Redesigning an antibody Fv against a BolA-like protein

The starting design was an antibody Fv that could not be placed on its target with any confidence. The target was a BolA-like protein from Saccharomycetales. All structures and outcomes described here were computed, and none was measured.

Target: MWKIAIRRYTTLGLDPAEKHIYDKLQKALDPKSLFVKDVSGGCGSMYAINIESKAFNGINVVKQHRLVNSILKDEISKWHGLQLVTKPVKD

Starting design: VH: QVQLLESGGKLVKPGGSLRLSCAASGFTFSSYRMIWIRQAPGKGLEWISYINANGSFKIYADSLMGRFTISRDNAKNSLYLQMNSLRTEDTAVYYCARGNGGGGGGRNPWMGLDHWGQGTLVTVSS VL: DIVMTQSPLSLPVTPGEPASISCRSSQSLAPNEGFNFLEWYLQKPGQSPQLLIYLASNRASGVPDRFSGSGSGTDFTLKISRVEAEDAGVYYCMQSLQRPYTFGGGTKVEIK

This is the structural model for those sequences.
């Protein structure tokens, strides 16, 4: 129940910019769970992202963040801030 | 100083239509998400609709799908709610509210609905 | 939609005494560590709502320090350390995790 709810944390209610980020991470990392929210004052320049993926298994947090940053390099270069949580998938 | 002022609320017969306006001043209106919220007499707050900063994305409460349309005119610093096929249960005070994130430089993330208008009363009655 | 449940529905309070209001969500509002997407609003009699607390625990500008928010996940509390007459009104919690944003049913604080 909780895994399905977390993994299905829905794209419903995402604006086009949030959906763009969501879709890009979905395709690149096939996450078990993914959360994307624009937390700026409306300018679209600060995001909170929480992502759980098997792509993070076996690598440390620094490398996990580097992987996400590489996927979103063009987007992040234009942002004022990013709050990023990455989690490997446990068995 | 941030100000939001709703207008256009009045008495309307069931089945009628009405357009509400929200005039914004004291901030860069085109940079902010805007929300309509209503409150029936003696009742709680009900989220109605959301529009993003450039107006390209809109969401409505399920119970209102198809009857209400949110829009904005960023050149006029104005937010609108077109209400059609009005019912007696649409009687409420209608508020516009600004959705704000943190201050510049990303120090504070989302800060809720930080400014609300005074509300405009819509009464739907025969 | 995320369902928000407040308790109590009504809270009579003697001036100078503490007050505590509970808000529960049907699912976690904490997708990131350090963020709980929950806000508190106060609607004083005859006024529009005003923001008190954002992200569960941060006071909005100009809000007195007698107001504090706490909690995480699905359980949240608004506390008023010493209720004053001007604190009378209806308090609402709102989740801001996902659109549509949804409100709790409200808690009416009455000064007695």
């Amino acid at each position: 129940m909780w895994k399905i709810a977390i993994r299905r944390y829905t794209t419903l209610g995402l604006d086009p910019a949030e959906k763009h980020i969501y879709d890009k991470l979905q395709k690149a990392l096939d996450p078990k769970s993914l959360f994307v929210k624009d937390v700026s004052g409306g300018c679209g320049s600060m995001y909170a992202i929480n992502i759980e993926s098997k792509a993070f298994n076996g690598i440390n947090v620094v490398k996990q963040h580097r992987l996400v940053n590489s996927i979103l390099k063009d987007e992040i270069s234009k942002w004022h801030g990013l709050q990023l949580v990455t989690k490997p998938v446990k068995d | 100083q941030v100000q939001l002022l709703e207008s256009g609320g009045k008495l309307v017969k069931p089945g009628g239509s009405l357009r509400l306006s929200c005039a914004a001043s004291g901030f860069t209106f085109s940079s902010y998400r805007m929300i309509w919220i209503r409150q029936a007499p003696g009742k709680g707050l009900e989220w109605i609709s959301y529009i993003n900063a450039n107006g390209s994305f809109k969401i409505y409460a399920d119970s209102l799908m198809g009857r209400f349309t949110i829009s904005r005119d960023n050149a006029k610093n104005s937010l609108y709610l077109q209400m059609n096929s009005l019912r007696t249960e649409d009687t409420a005070v209608y508020y516009c509210a600004r959705g704000n994130g943190g201050g510049g430089g990303g120090r504070n993330p989302w800060m809720g609905l930080d400014h609300w208008g005074q509300g405009t009363l819509v009464t739907v009655s025969s | 939609d995320i369902v928000m449940t407040q308790s109590p529905l009504s809270l009579p309070v003697t001036p100078g005494e503490p007050a505590s209001i509970s808000c529960r969500s049907s699912q976690s509002l904490a997708p990131n560590e350090g963020f709980n997407f929950l806000e508190w609003y106060l609607q004083k009699p005859g006024q529009s709502p005003q923001l008190l607390i954002y992200l569960a625990s941060n006071r909005a500008s100009g809000v007195p320090d007698r107001f504090s928010g706490s909690g995480s996940g699905t359980d949240f509390t608004l506390k008023i350390s010493r209720v004053e007459a001007e604190d009378a009104g209806v308090y609402y919690c709102m989740q801001s995790l996902q659109r549509p944003y949804t409100f709790g049913g409200g808690t009416k604080v009455e000064i007695k």

Binder residues carry the prefix H: (heavy chain) or L: (light chain), and unprefixed residues belong to the target. Numbering is sequential along each chain. Each variant was built on the reference, the best design up to that point, and compared with it.

The first substitution, L:F37L, lay in CDR-L1, where the phenylalanine had no contacts that could be trusted. The variant underperformed in silico. Its placement also remained uncertain, so contacts could not explain the loss.

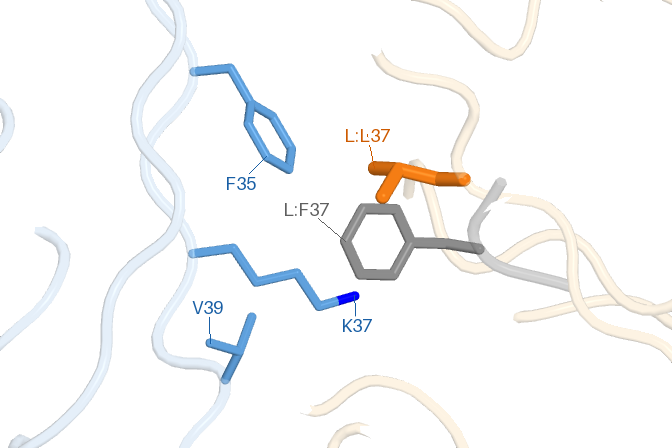
L:F37L with target F35, K37 and V39, showing the old side chain in gray, the new one in orange and target residues in blue. Dashes in these pictures mark polar contacts in a single prediction; the discussion ignores those that don't recur across predictions.

H:R33V replaced a CDR-H1 arginine whose partners were likewise unknown. Predicted binding was improved, and the variant became the reference. The Fv now had a defined pose, with the valine grazing target G41 and G42. So light a contact suggests that the benefit came from removing a long, charged side chain beside this glycine-rich loop.

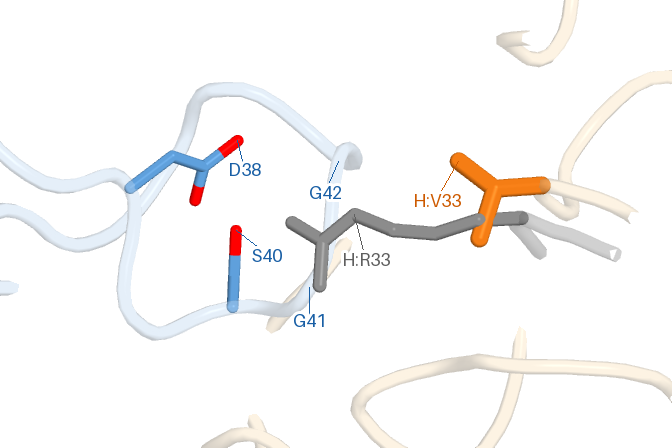
H:R33V with target D38, S40, G41 and G42.

In CDR-H3, H:P109Y changed a proline that only brushed target V39, S40 and M46. The result was a predicted gain, and the substitution was kept. Tyrosine packed against V39 and M46, probably because its larger ring could cover hydrophobic surface that proline scarcely reached.

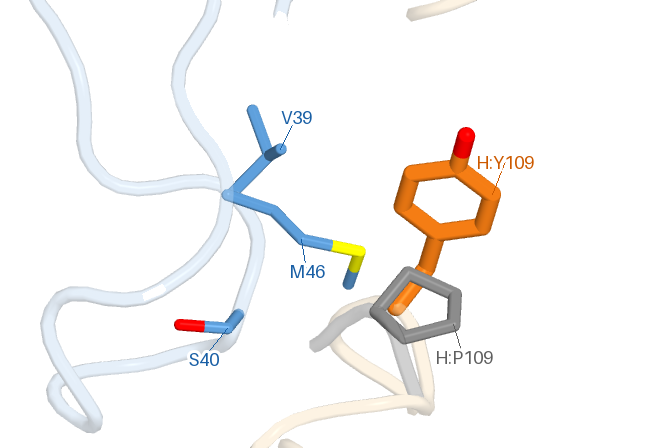
H:P109Y with target V39, S40 and M46.

L:N32H altered a CDR-L1 asparagine that hydrogen-bonded to target N50 and the backbone of I49 and Q83, and rested against Q83 and V85. This variant outperformed the reference in silico and replaced it. Histidine kept the bond to the Q83 backbone and lay across F35, A48, I49, Q83 and V85. On these largely nonpolar strands, broader packing apparently outweighed the hydrogen bonds given up.

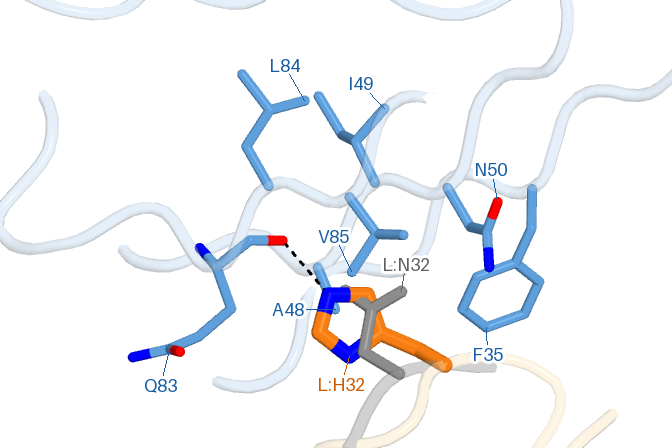
L:N32H with target F35, A48, I49, N50, Q83, L84 and V85.

Next door, L:E33P exchanged a glutamate that leaned on target V85. Predicted binding was essentially unchanged, and the reference stood. Proline touched the same valine, while L:H32 added contact with N50 and L:R99 no longer sat near the like-charged K37. The glutamate's charge seemed dispensable.

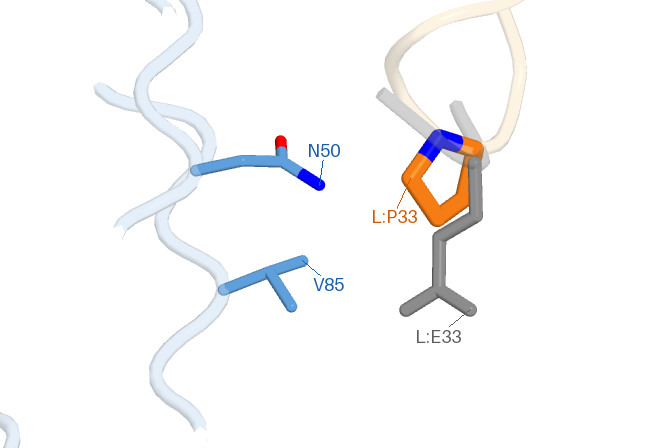
L:E33P with target N50 and V85.

H:Y109K + L:H32N changed two rings together. The tyrosine packed on target V39 and M46 and by now also hydrogen-bonded to Q83, while the histidine covered the patch from F35 to V85. The pair ranked worse. Lysine made only glancing contact with V39 and S40, and asparagine recovered its earlier hydrogen bonds but not the packing on F35, A48 and I49. Lost packing was a plausible cause, though the two sites' shares could not be separated.

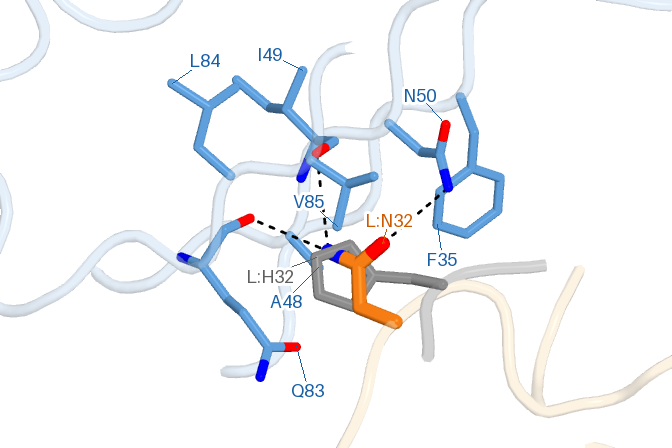
L:H32N with target F35, A48, I49, N50, Q83, L84 and V85.

H:G102Y put a large side chain on a CDR-H3 glycine whose backbone hydrogen-bonded to that of target S40. A large predicted loss followed. The tyrosine found no lasting partner, and H:G105, H:G106 and H:R107 lost contacts with S45 or H80. The loop probably needed glycine's small size or conformational freedom to lie against the target.

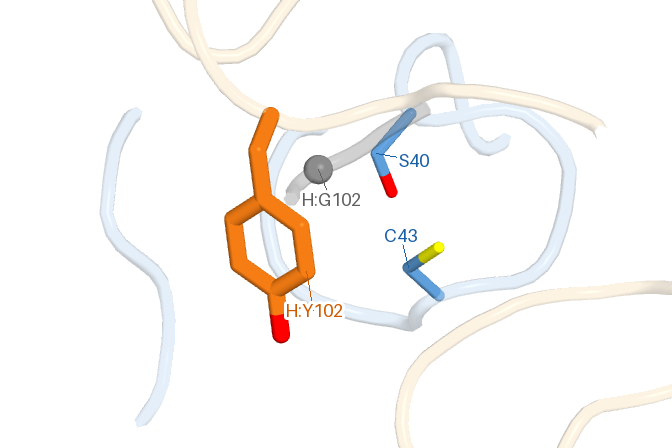
H:G102Y with target S40 and C43.

L:F37Y added a hydroxyl to a ring that, in the current reference, packed against target F35, K37 and V39. By the model, the variant was far less likely to bind, and it no longer had a reliable pose. A snug, mostly nonpolar site might have had neither room nor a partner for the hydroxyl.

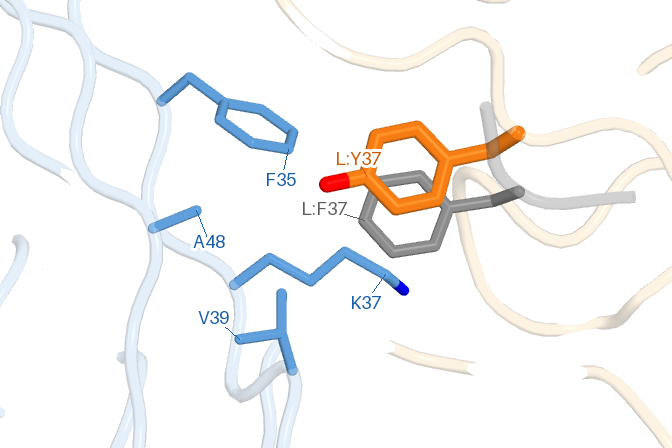
L:F37Y with target F35, K37, V39 and A48.

In CDR-H2, H:F57N replaced a phenylalanine lying on target L14, D15 and P16, where a loop enters a helix. Predicted binding was sharply reduced. The Fv's position again became uncertain, suggesting that the ring was an anchor for which a small polar amide could not substitute.

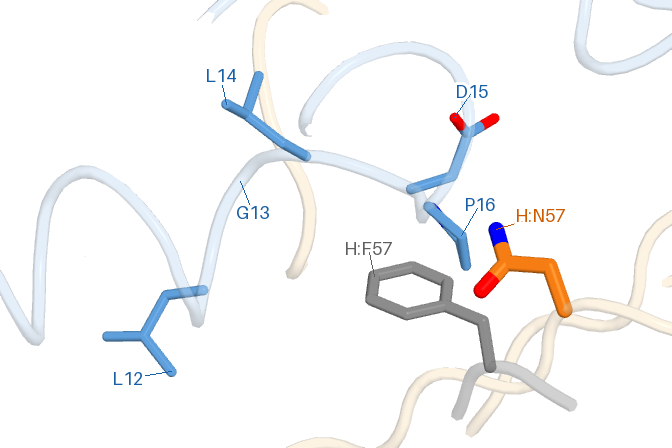
H:F57N with target L12, G13, L14, D15 and P16.

L:E33P + L:G34T revisited the glutamate on target V85 and also changed the adjacent glycine, which had no persistent contact. The combination ranked better, and both substitutions were carried forward. Threonine hydrogen-bonded to Q83, proline stayed on V85, and L:H32 gained contact with N50. Since L:E33P alone had been neutral, the threonine was the likely source of the gain, although it may have depended on the proline beside it.

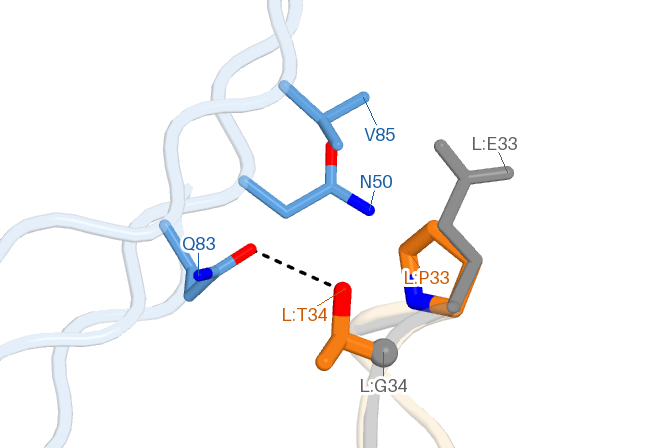
L:E33P + L:G34T with target N50, Q83 and V85.

H:F57R + H:G101P altered the ring on target L14, D15 and P16, along with a CDR-H3 glycine that skimmed S40, G41 and C43. The variant underperformed by a wide margin in silico. Arginine shifted to G13 and hydrogen-bonded to the L14 backbone, leaving D15 and P16, while proline packed on C43. Either the missing ring or a stiffened CDR-H3 could have been responsible.

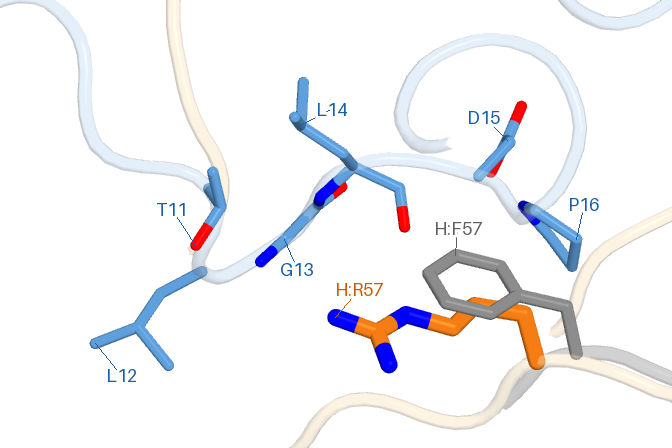
H:F57R with target T11, L12, G13, L14, D15 and P16.

L:F35P replaced a CDR-L1 phenylalanine seated against target V39, A48 and Q83. It ranked far worse. Proline made no sustained contact, and the loop's other contacts were rearranged: L:H32 came off target F35 and A48, and L:P31 lost its backbone bond to N50. New contacts from L:H32, L:P33 and L:T34 evidently did not compensate. The ring may have both filled its own site and held its neighbors in place.

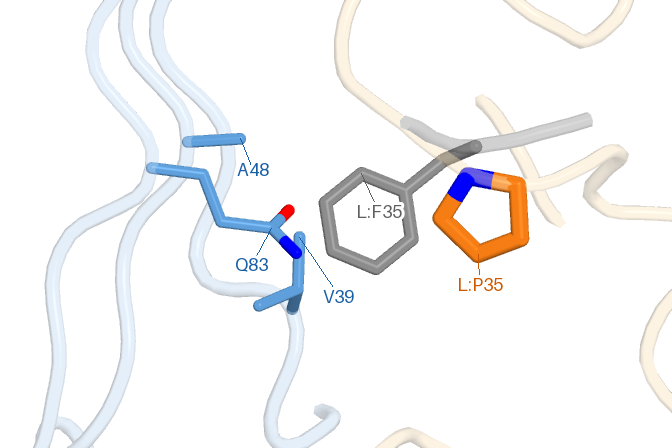
L:F35P with target V39, A48 and Q83.

H:R107G + L:F35L paired a change to that same ring with removal of a CDR-H3 arginine side chain that lightly touched target M46 and H80. The predicted loss was large. Glycine stayed in marginal contact with S45, M46 and H80, but leucine retained only Q83, and L:H32 left F35, A48 and I49. This resembled the preceding disruption of CDR-L1, though a cost from the heavy-chain change could not be excluded.

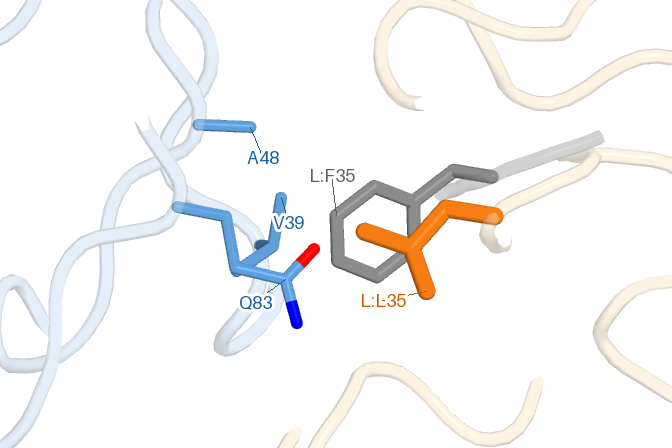
L:F35L with target V39, A48 and Q83.

L:F35M, made alone, offered a flexible hydrophobic chain in place of the ring on target V39, A48 and Q83. Predicted binding was greatly reduced. Methionine reached V39 and Q83 but missed A48, and L:H32 again lost F35, A48 and I49. Hydrophobicity alone thus seemed insufficient, and the flat, rigid shape of phenylalanine probably mattered.

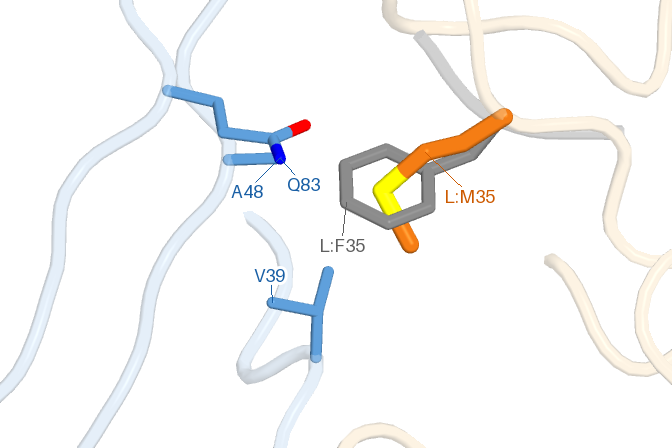
L:F35M with target V39, A48 and Q83.

H:S31N + L:F37S changed a CDR-H1 serine at the fringe of target C43 and the phenylalanine on F35, K37 and V39. The model rated this variant much less likely to bind. Asparagine had no stable contact, the new serine merely grazed K37, and L:H32 lost N50. Removal of the ring was the likelier cause, given the other results at L:F37, but it was not isolated here.

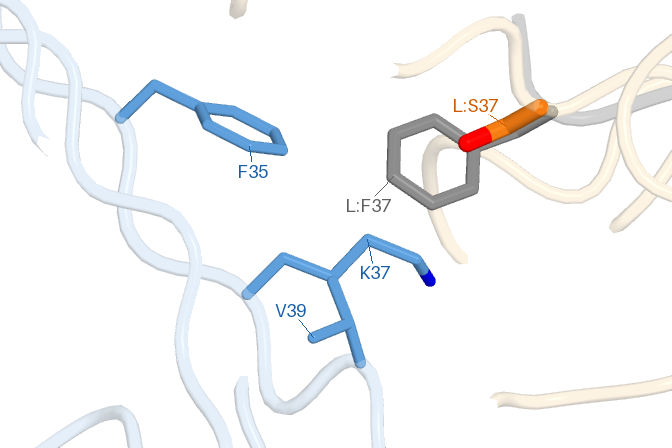
L:F37S with target F35, K37 and V39.

H:Y109P restored the original proline in place of the tyrosine that packed on target V39 and M46 and hydrogen-bonded to Q83. It ranked worse. Proline again made only faint contact with V39, S40 and M46, supporting the inference that this site rewarded a larger ring.

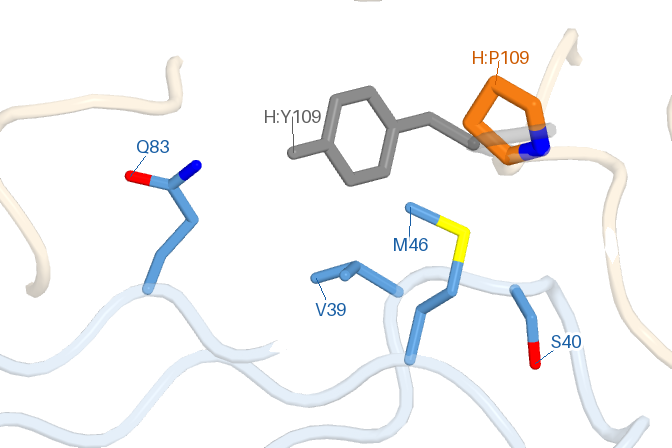
H:Y109P with target V39, S40, M46 and Q83.

The best design overall therefore carried H:R33V + H:P109Y + L:N32H + L:E33P + L:G34T. It ranked far better than the starting design and had a confidently predicted interface.

Final design: VH: QVQLLESGGKLVKPGGSLRLSCAASGFTFSSYVMIWIRQAPGKGLEWISYINANGSFKIYADSLMGRFTISRDNAKNSLYLQMNSLRTEDTAVYYCARGNGGGGGGRNYWMGLDHWGQGTLVTVSS VL: DIVMTQSPLSLPVTPGEPASISCRSSQSLAPHPTFNFLEWYLQKPGQSPQLLIYLASNRASGVPDRFSGSGSGTDFTLKISRVEAEDAGVYYCMQSLQRPYTFGGGTKVEIK

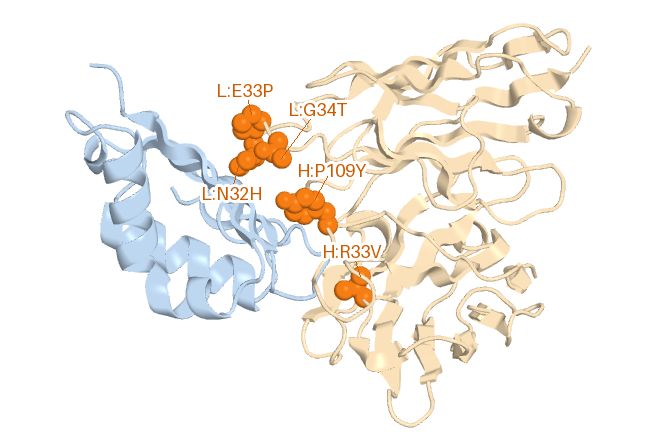
The final complex, with the target in pale blue, the binder in pale orange and side chains that differ from the start as orange spheres.

For this target, the predictions favored rings laid across its strands and adjoining loops. CDR-L1 covered target F35, K37, V39, A48, N50, Q83 and V85, doing best with histidine at L:32 and phenylalanine at L:35 and L:37. In the heavy chain, tyrosine at H:109 suited V39 and M46, and phenylalanine at H:57 suited L14 through P16. Target Q83 offered hydrogen bonds to L:H32, L:T34 and H:Y109. The modelled interface also included the backbone bond from H:W110 to V39, CDR-L3 backbone bonds to K37, and salt bridges from L:R99 to D15 and E18, although these binder residues were never varied.

Near the target's glycine-rich loop, the predictions favored small residues, with valine over arginine at H:33 and glycine over tyrosine at H:102. They argued against bulk beside that loop, against trading the interface rings for aliphatic or polar side chains, and against even an added hydroxyl on L:F37.